The starting design was a nanobody of 115 residues, modelled against an immunoglobulin I-set domain-containing protein from Strongyloidea. Every structure and every change in binding described here was computed, and none was measured.

The target sequence: MPAPVIYGEPKIRSTENGSVFLEVVVTGADPTKTKWMLQGKELEQNECYIFSHSDEGGNRKKLTCEIKDFDKPLAGEYKAVFYSADGENSATFNVTAGSKVFSIA

The starting nanobody: QVQLQESGGGLVQPGGSLRLSCAASGSISDIDFMGWYRQPPGKQREWVATIMSSGTLYYADSVKGRFAISRDNAKNTVYLQMNDLKPEDTAVYYCNAFKDQRRSWGQGTQVTVSS

Predicted structure:
């Protein structure tokens, strides 16, 4: 199984209620195996970090991490790591107070 | 979970000062960061200030130069000194701790700035 491929551009968006969303669309991934990282440390799903995924058609999956109550100490380099049966790939999100999107495939 | 209790809120005139306290149920030296949020009447909760375990301080632009966050590790307490208070500072102030990727919140203390 080839490594997953990023479709389009990863996005960072924020909402009025103080959440930041990290979003990436991928093909060829098992979305249930996605790992989310901050500065190299794996994040756990909880009331602060909510992970989800949705089907986008055409074997595309949208992978999402919601960061609730975002404040400056939570800024940093986030990474989504996603997997096929035999391969992996990742997307990098450089999150600042102004929110910027950077990706590495 | 860390249990947090705020105190020190009250009614104050514009230009006045208050000091809020946030007592933690355990050692604050093990907490990644602590801070203050506020919820003005009819608005969403907003960030105010943060103190990192390293001692680094962060402030929202709206309070910079007027508010000072500090801590006393021996008392497991974080403080918010609020000076030159304005009516716009009226809100319920919440203490927050972030440990092991989780937030803990206090019950809040009311600050009212009114002439």
């Amino acid at each position: 199984m080839p490594a997953p491929v990023i479709y389009g551009e990863p996005k960072i968006r924020s909402t009025e209620n103080g959440s930041v969303f990290l979003e990436v669309v991928v093909t060829g991934a098992d979305p249930t195996k996605t790992k989310w990282m901050l500065q190299g440390k794996e994040l756990e799903q909880n009331e602060c970090y909510i992970f989800s995924h949705s089907d986008e058609g055409g074997n595309r999956k949208k992978l999402t991490c919601e960061i609730k109550d975002f404040d400056k100490p939570l800024a940093g380099e986030y990474k989504a790591v996603f997997y096929s049966a035999d391969g992996e790939n990742s997307a990098t999100f450089n999150v600042t107070a102004g929110s910027k999107v950077f990706s590495i495939a | 979970q860390v249990q947090l209790q705020e105190s020190g809120g009250g009614l104050v005139q514009p230009g006045g000062s208050l000091r809020l306290s946030c007592a933690a149920s355990g050692s604050i030296s093990d907490i990644d960061f602590m801070g203050w949020y506020r919820q003005p009447p009819g608005k969403q909760r907003e960030w105010v200030a943060t103190i990192m375990s390293s001692g680094t301080l962060y402030y929202a632009d709206s309070v910079k130069g007027r508010f000072a966050i500090s801590r006393d590790n021996a008392k497991n307490t974080v403080y918010l000194q609020m000076n030159d208070l304005k009516p716009e500072d009226t809100a319920v102030y919440y203490c927050n701790a972030f440990k092991d990727q989780r937030r803990s919140w206090g019950q809040g203390t009311q600050v009212t700035v009114s002439s």

The nanobody met the target with both its CDR loops and its framework (numbering runs sequentially along each chain, without an antibody scheme). Its Tyr37, Arg45, Trp47, Arg103 and Trp105 gathered around an acidic target loop carrying Asp69 and Asp71. Next door, its Phe33, Thr50, Met52, Tyr58 and Phe98 covered a helical stretch of the target, Lys72 to Leu74. From CDR3, Gln101 reached the target loop running from Glu42 to Asn46.

The first design made the substitution Phe33Trp in CDR1, where the phenylalanine had rested on the target's Pro73 and Leu74. Predicted binding remained comparable, so the starting nanobody stayed on as the working design. The tryptophan kept those contacts and added a hydrogen bond to target Asp71, but the binder's Tyr37 stopped packing against that same aspartate. The gain and the loss may have cancelled.

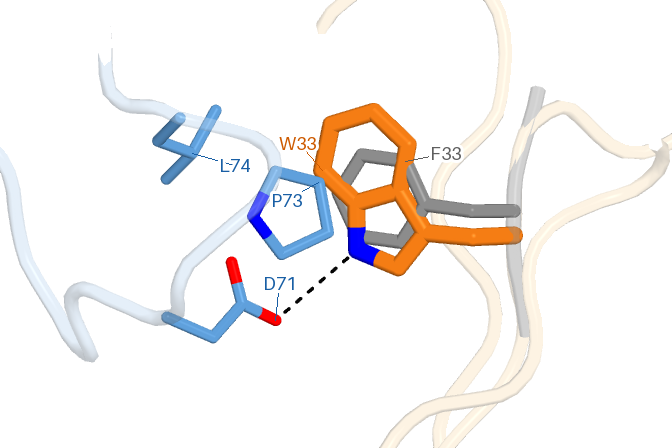
Phe33Trp, with the old side chain in gray, the new one in orange, and target Asp71, Pro73 and Leu74 in blue. In every panel, a dashed line is a polar contact in that particular model; the discussion ignores those that don't recur across predictions.

Arg103Asn replaced a CDR3 arginine that lay against target Asp69, hydrogen-bonded to its backbone and formed a salt bridge with Asp71. This variant was expected to bind less tightly than the working design. It could not be placed reliably on the target, so its contacts were unknown. Asparagine is short and neutral, and probably lacked both the reach and the charge to engage the acidic loop.

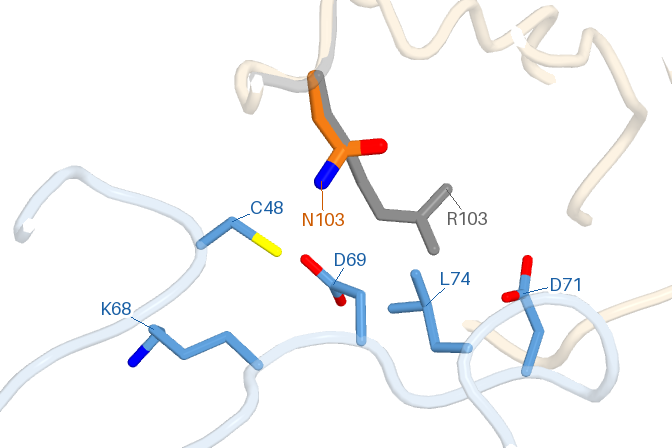
Arg103Asn laid onto the earlier design's pose, near target Asp69, Asp71 and Leu74.

Arg103Lys exchanged the same arginine, the partner of target Asp69 and Asp71, for another positive residue. The prediction was that recognition of the target would deteriorate, and again no dependable pose emerged. Charge alone apparently was not enough. Arginine's flat guanidinium group spreads its hydrogen-bond donors more widely than lysine's single amine, which may let it hold a backbone carbonyl and a carboxylate at once.

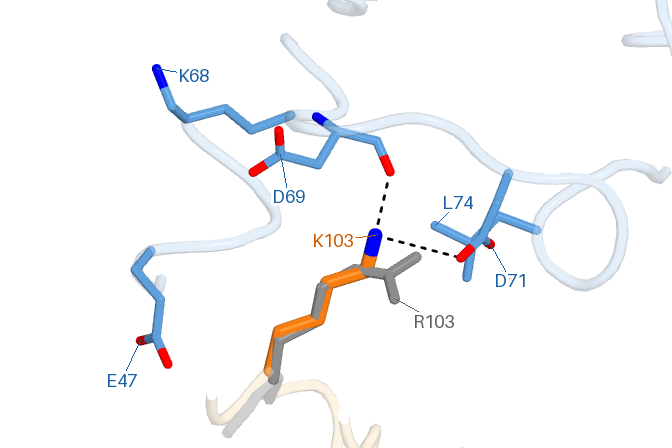
Arg103Lys, shown with target Lys68, Asp69 and Asp71.

Gln101Glu altered the CDR3 glutamine that hydrogen-bonded to the backbone of target Glu42 and Glu44, leaned on Leu43 and Tyr49, and bonded through its own backbone to Asn46. Computed binding deteriorated, and the complex was too uncertain to read. Glutamate has nearly the same shape, but it lacks the amide that donates hydrogen bonds to backbone carbonyls. Its negative charge was probably also unwelcome beside the target's glutamates.

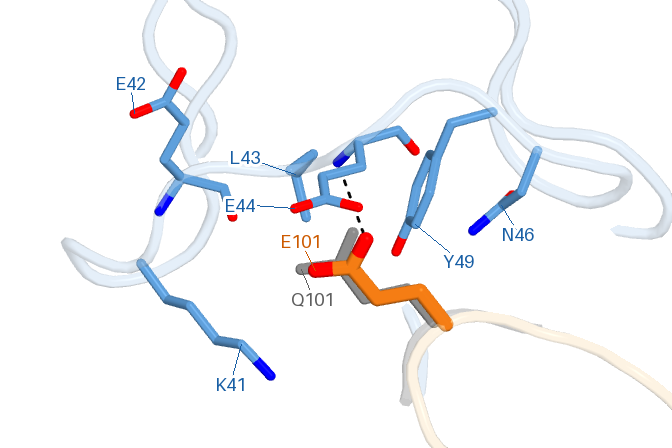
Gln101Glu among target Glu42, Leu43, Glu44, Asn46 and Tyr49.

Phe33Leu + Phe98Ser changed two aromatic residues together. Phe33 had touched target Pro73 and Leu74, while Phe98 in CDR3 had touched target Cys48 and Leu74. The variant was predicted to hold the target less tightly than the working design, and it had no trustworthy placement. Smaller side chains may have left Leu74 poorly covered, though the loss could not be assigned to either substitution.

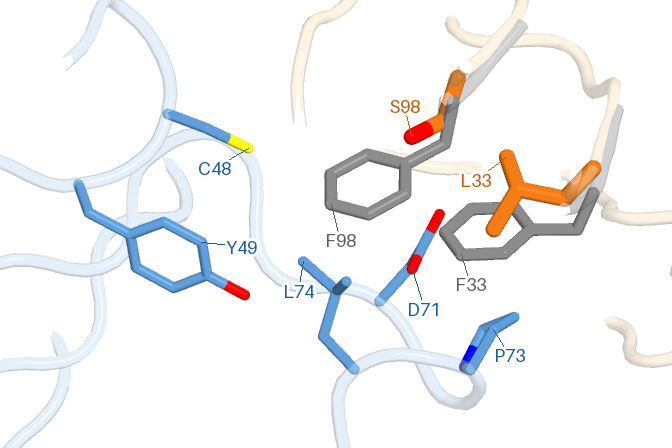
Phe33Leu + Phe98Ser, with target Cys48, Tyr49, Pro73 and Leu74.

Tyr58Gly removed a CDR2 side chain that had lain across target Lys72 and Pro73. With this substitution, recognition was expected to deteriorate. No clear binding pose was found. Glycine offers nothing in place of the ring's broad surface and also loosens the backbone, and either effect could have contributed.

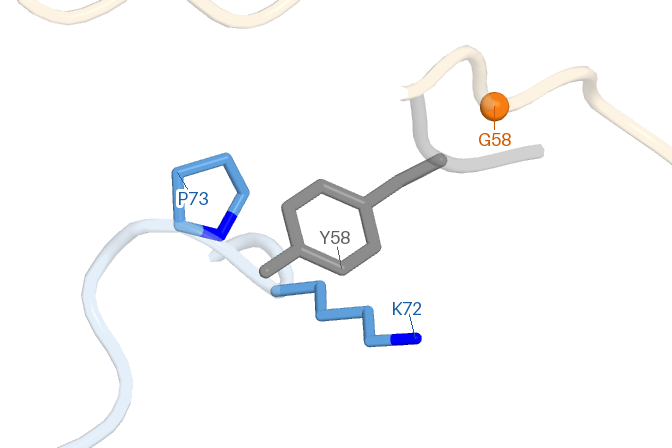
Tyr58Gly beside target Lys72 and Pro73.

Phe98Tyr added a hydroxyl to the CDR3 ring that sat against target Cys48 and Leu74. Predicted binding improved greatly, and this became the working design. The tyrosine stayed on Leu74 and formed a hydrogen bond to target Tyr49. Elsewhere, the binder's Arg103 picked up contact with target Cys48, and its Lys64 came close to the like charge of target Lys72. The likely benefit was a ring that still covered a hydrophobic residue while its tip gained a polar partner.

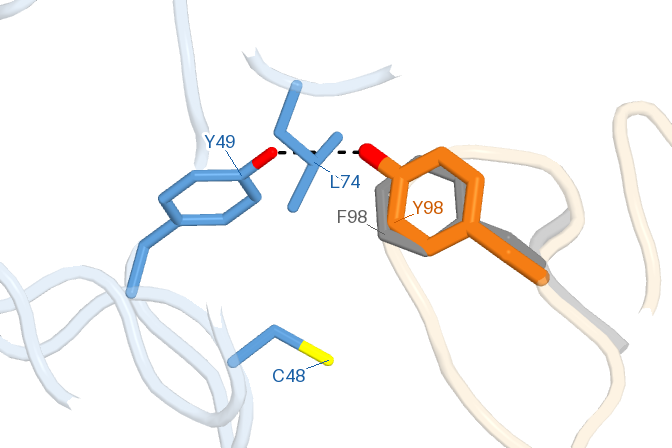
Phe98Tyr, with target Cys48, Tyr49 and Leu74.

On top of Tyr98, Leu57Ile changed a CDR2 residue that had no consistent contact with the target. The variant was expected to bind less tightly than the working design and was set aside. Isoleucine made no lasting contact either, although the binder's Tyr37 lost its packing against target Asp69. The effect may have been indirect, and the contacts did not show how it arose.

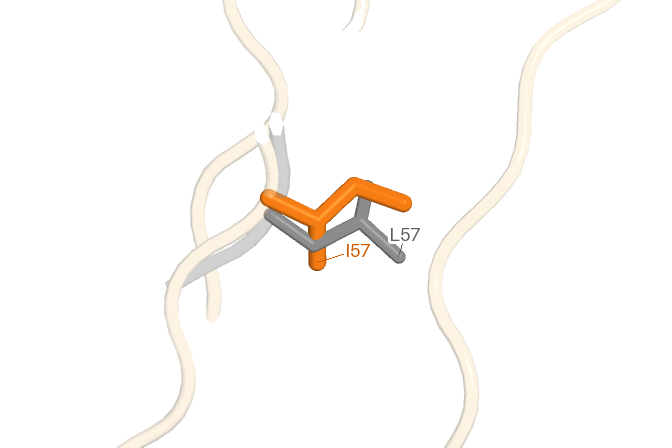
Leu57Ile, with no target residue near enough to be drawn.

Gln101Glu was then made in the Tyr98 background, where the glutamine still bonded to the backbone of target Glu42 and Glu44 and touched Leu43, Asn46 and Tyr49. Recognition was predicted to deteriorate sharply, with no reliable pose. As before, the probable cause was an acid facing an acidic loop in place of a hydrogen-bond donor.

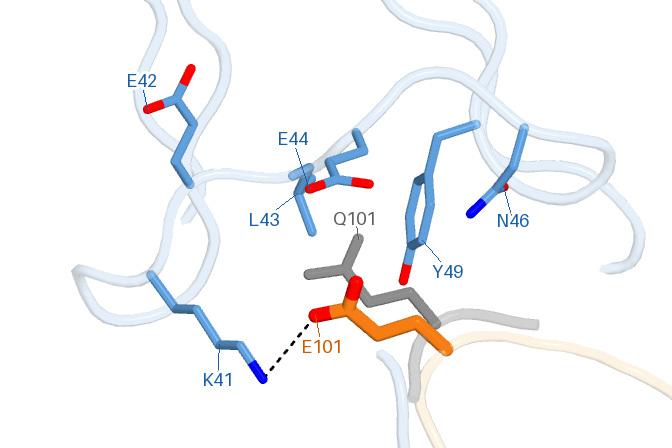
Gln101Glu, shown with target Glu42, Leu43, Glu44, Asn46 and Tyr49.

Arg103Tyr put an aromatic ring in place of the arginine, which now touched target Cys48 as well as holding Asp69 and Asp71. Modelled binding deteriorated severely, and the nanobody's position on the target became uncertain. Tyrosine has bulk and a hydroxyl but cannot form a salt bridge. Together with the asparagine and lysine designs, this suggested that the site depended on arginine's combination of charge, length and shape.

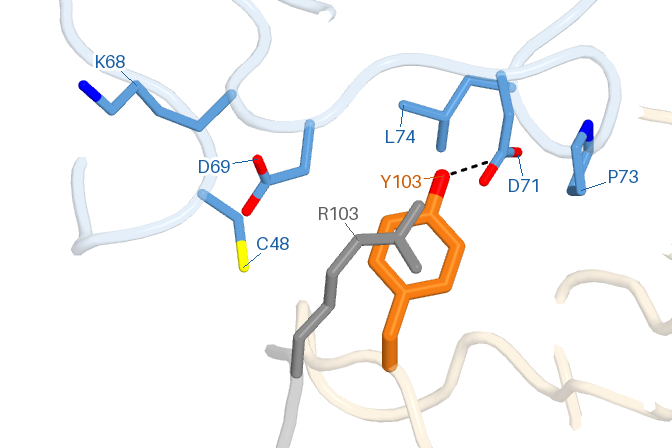
Arg103Tyr near target Cys48, Asp69 and Asp71.

Thr50Val swapped a hydroxyl for a methyl group on a CDR2 residue that touched target Pro73. This variant was predicted to bind more tightly than the working design and replaced it, carrying Val50 along with Tyr98. Valine kept the proline contact, and the binder's Lys64 no longer sat close to target Lys72. Easing that repulsion may have helped, as may shedding a hydroxyl that had no hydrogen-bond partner on the target.

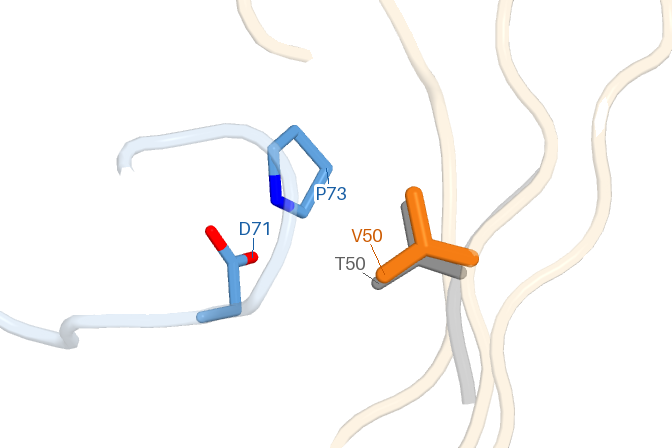
Thr50Val, with target Asp71 and Pro73.

Tyr58Ile put a branched aliphatic side chain where the ring had spanned target Lys72 and Pro73. The expectation was that recognition would deteriorate greatly. Isoleucine reached Lys72 but not Pro73, and the binder's Tyr37 lost its packing on target Asp69. Aromatic faces stack well against proline rings, so hydrophobicity alone was probably a poor substitute.

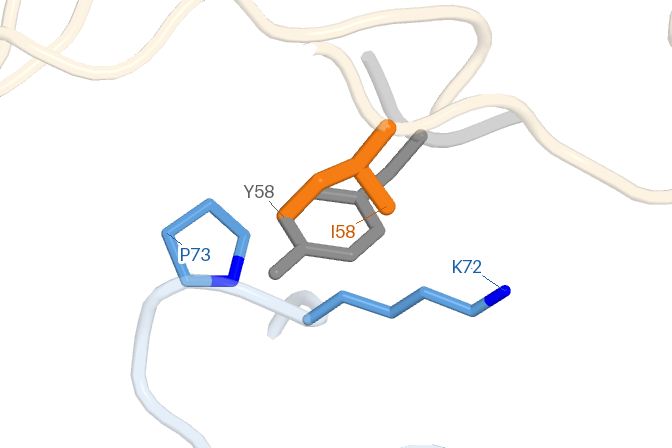
Tyr58Ile next to target Lys72 and Pro73.

Val50Asn + Leu57Ile combined two CDR2 substitutions, at the valine touching target Pro73 and at the leucine with no regular target contact. Computed binding improved, and both entered the working design. Asn50 kept the proline contact and added a hydrogen bond to target Asp71, while Ile57 still had no stable partner on the target. The new bond was a plausible explanation, especially as Leu57Ile alone had fared worse earlier. However, Asn50 was never tried without Ile57, so the gain belonged to the pair.

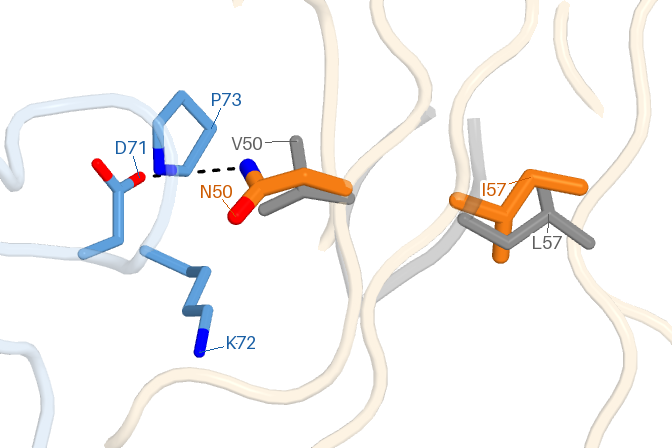
Val50Asn + Leu57Ile, with target Asp71, Lys72 and Pro73.

Tyr58His offered a smaller, more polar ring in place of the tyrosine on target Lys72 and Pro73. The variant was expected to bind far less tightly than the working design. Like isoleucine, histidine kept Lys72 and lost Pro73. Contacts with target Asp71 shifted too: the binder's Phe33 now touched it, but Tyr37's packing and Asn50's hydrogen bond were gone. A full-sized ring seemed necessary to cover the proline, and perhaps to keep neighbouring residues seated.

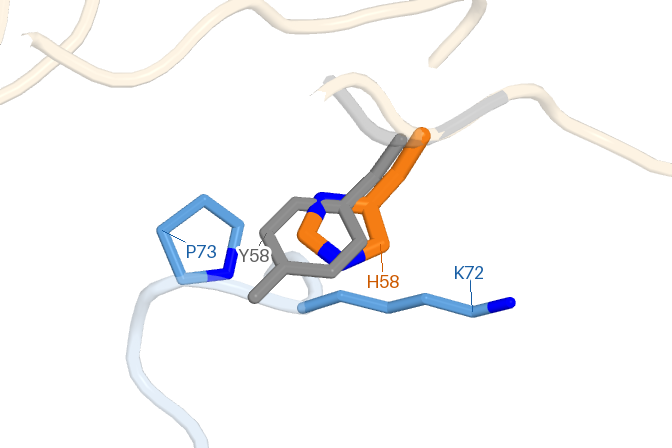
Tyr58His, shown with target Lys72 and Pro73.

Lys99Arg traded one positive residue for another at a CDR3 position that did not consistently touch the target. Recognition was predicted to continue essentially unaltered, and the working design kept its lysine. The arginine found no steady partner either, which probably explained the indifference, although the binder's Met52 lost contact with target Pro73.

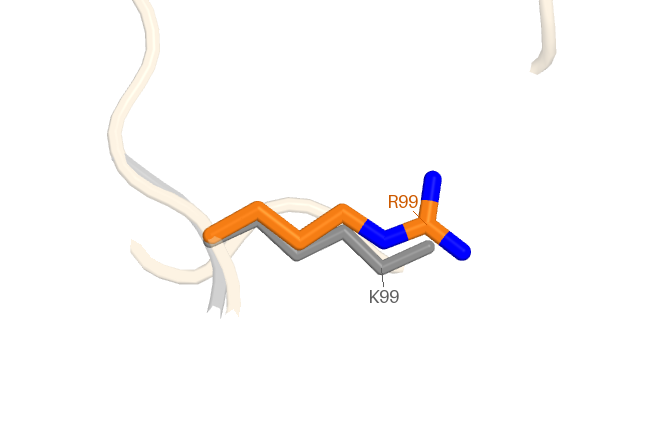
Lys99Arg, with no target residue close enough to appear.

Ser53Asn + Asp100Asn changed one residue in CDR2 and one in CDR3, neither in sustained contact with the target. Modelled binding remained comparable, and the pair was not carried forward. Neither asparagine engaged the target. Even removing a negative charge brought no evident benefit in this pairing, perhaps because position 100 had no direct part in meeting the acidic loops.

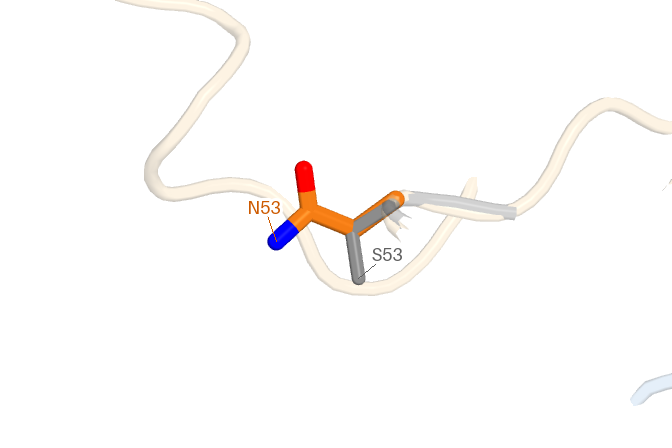
Ser53Asn, with no target residue within drawing range.

The best design overall therefore carried Thr50Asn + Leu57Ile + Phe98Tyr relative to the start. It was predicted to bind far better than the starting nanobody, and its interface was modelled with confidence.

Its sequence: QVQLQESGGGLVQPGGSLRLSCAASGSISDIDFMGWYRQPPGKQREWVANIMSSGTIYYADSVKGRFAISRDNAKNTVYLQMNDLKPEDTAVYYCNAYKDQRRSWGQGTQVTVSS

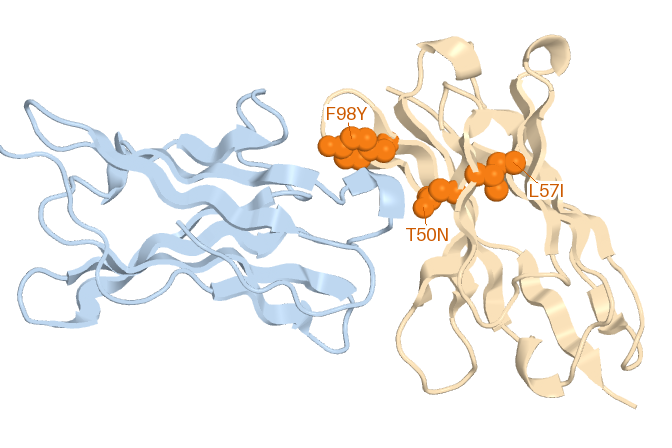
The whole final complex, with the target in pale blue, the binder in pale orange, and the side chains that differ from the start as orange spheres.

For this target, the predictions favored a binder that met the acidic loops with hydrogen-bond donors and well-placed positive charge. That meant arginine at binder position 103 for target Asp69 and Asp71, and a neutral glutamine at 101 for the backbone of target Glu42 and Glu44. The framework's Tyr37, Arg45, Trp47 and Trp105 also surrounded the aspartates, although no substitution tested them.

Over the target's helical stretch, the predictions favored large aromatic rings on the binder: tyrosine at 58 across Lys72 and Pro73, phenylalanine or tryptophan at 33, and tyrosine at 98 to cover Leu74 while bonding to target Tyr49. Binder position 50 suited a compact residue against Pro73, with the best result from an asparagine that also reached Asp71, accompanied by Ile57. The substitutions tried at 53, 99 and 100 made little difference. The changes to avoid were an acid at 101, replacing Arg103 even with lysine, a smaller side chain at 58, and stripping the rings from 33 and 98 together.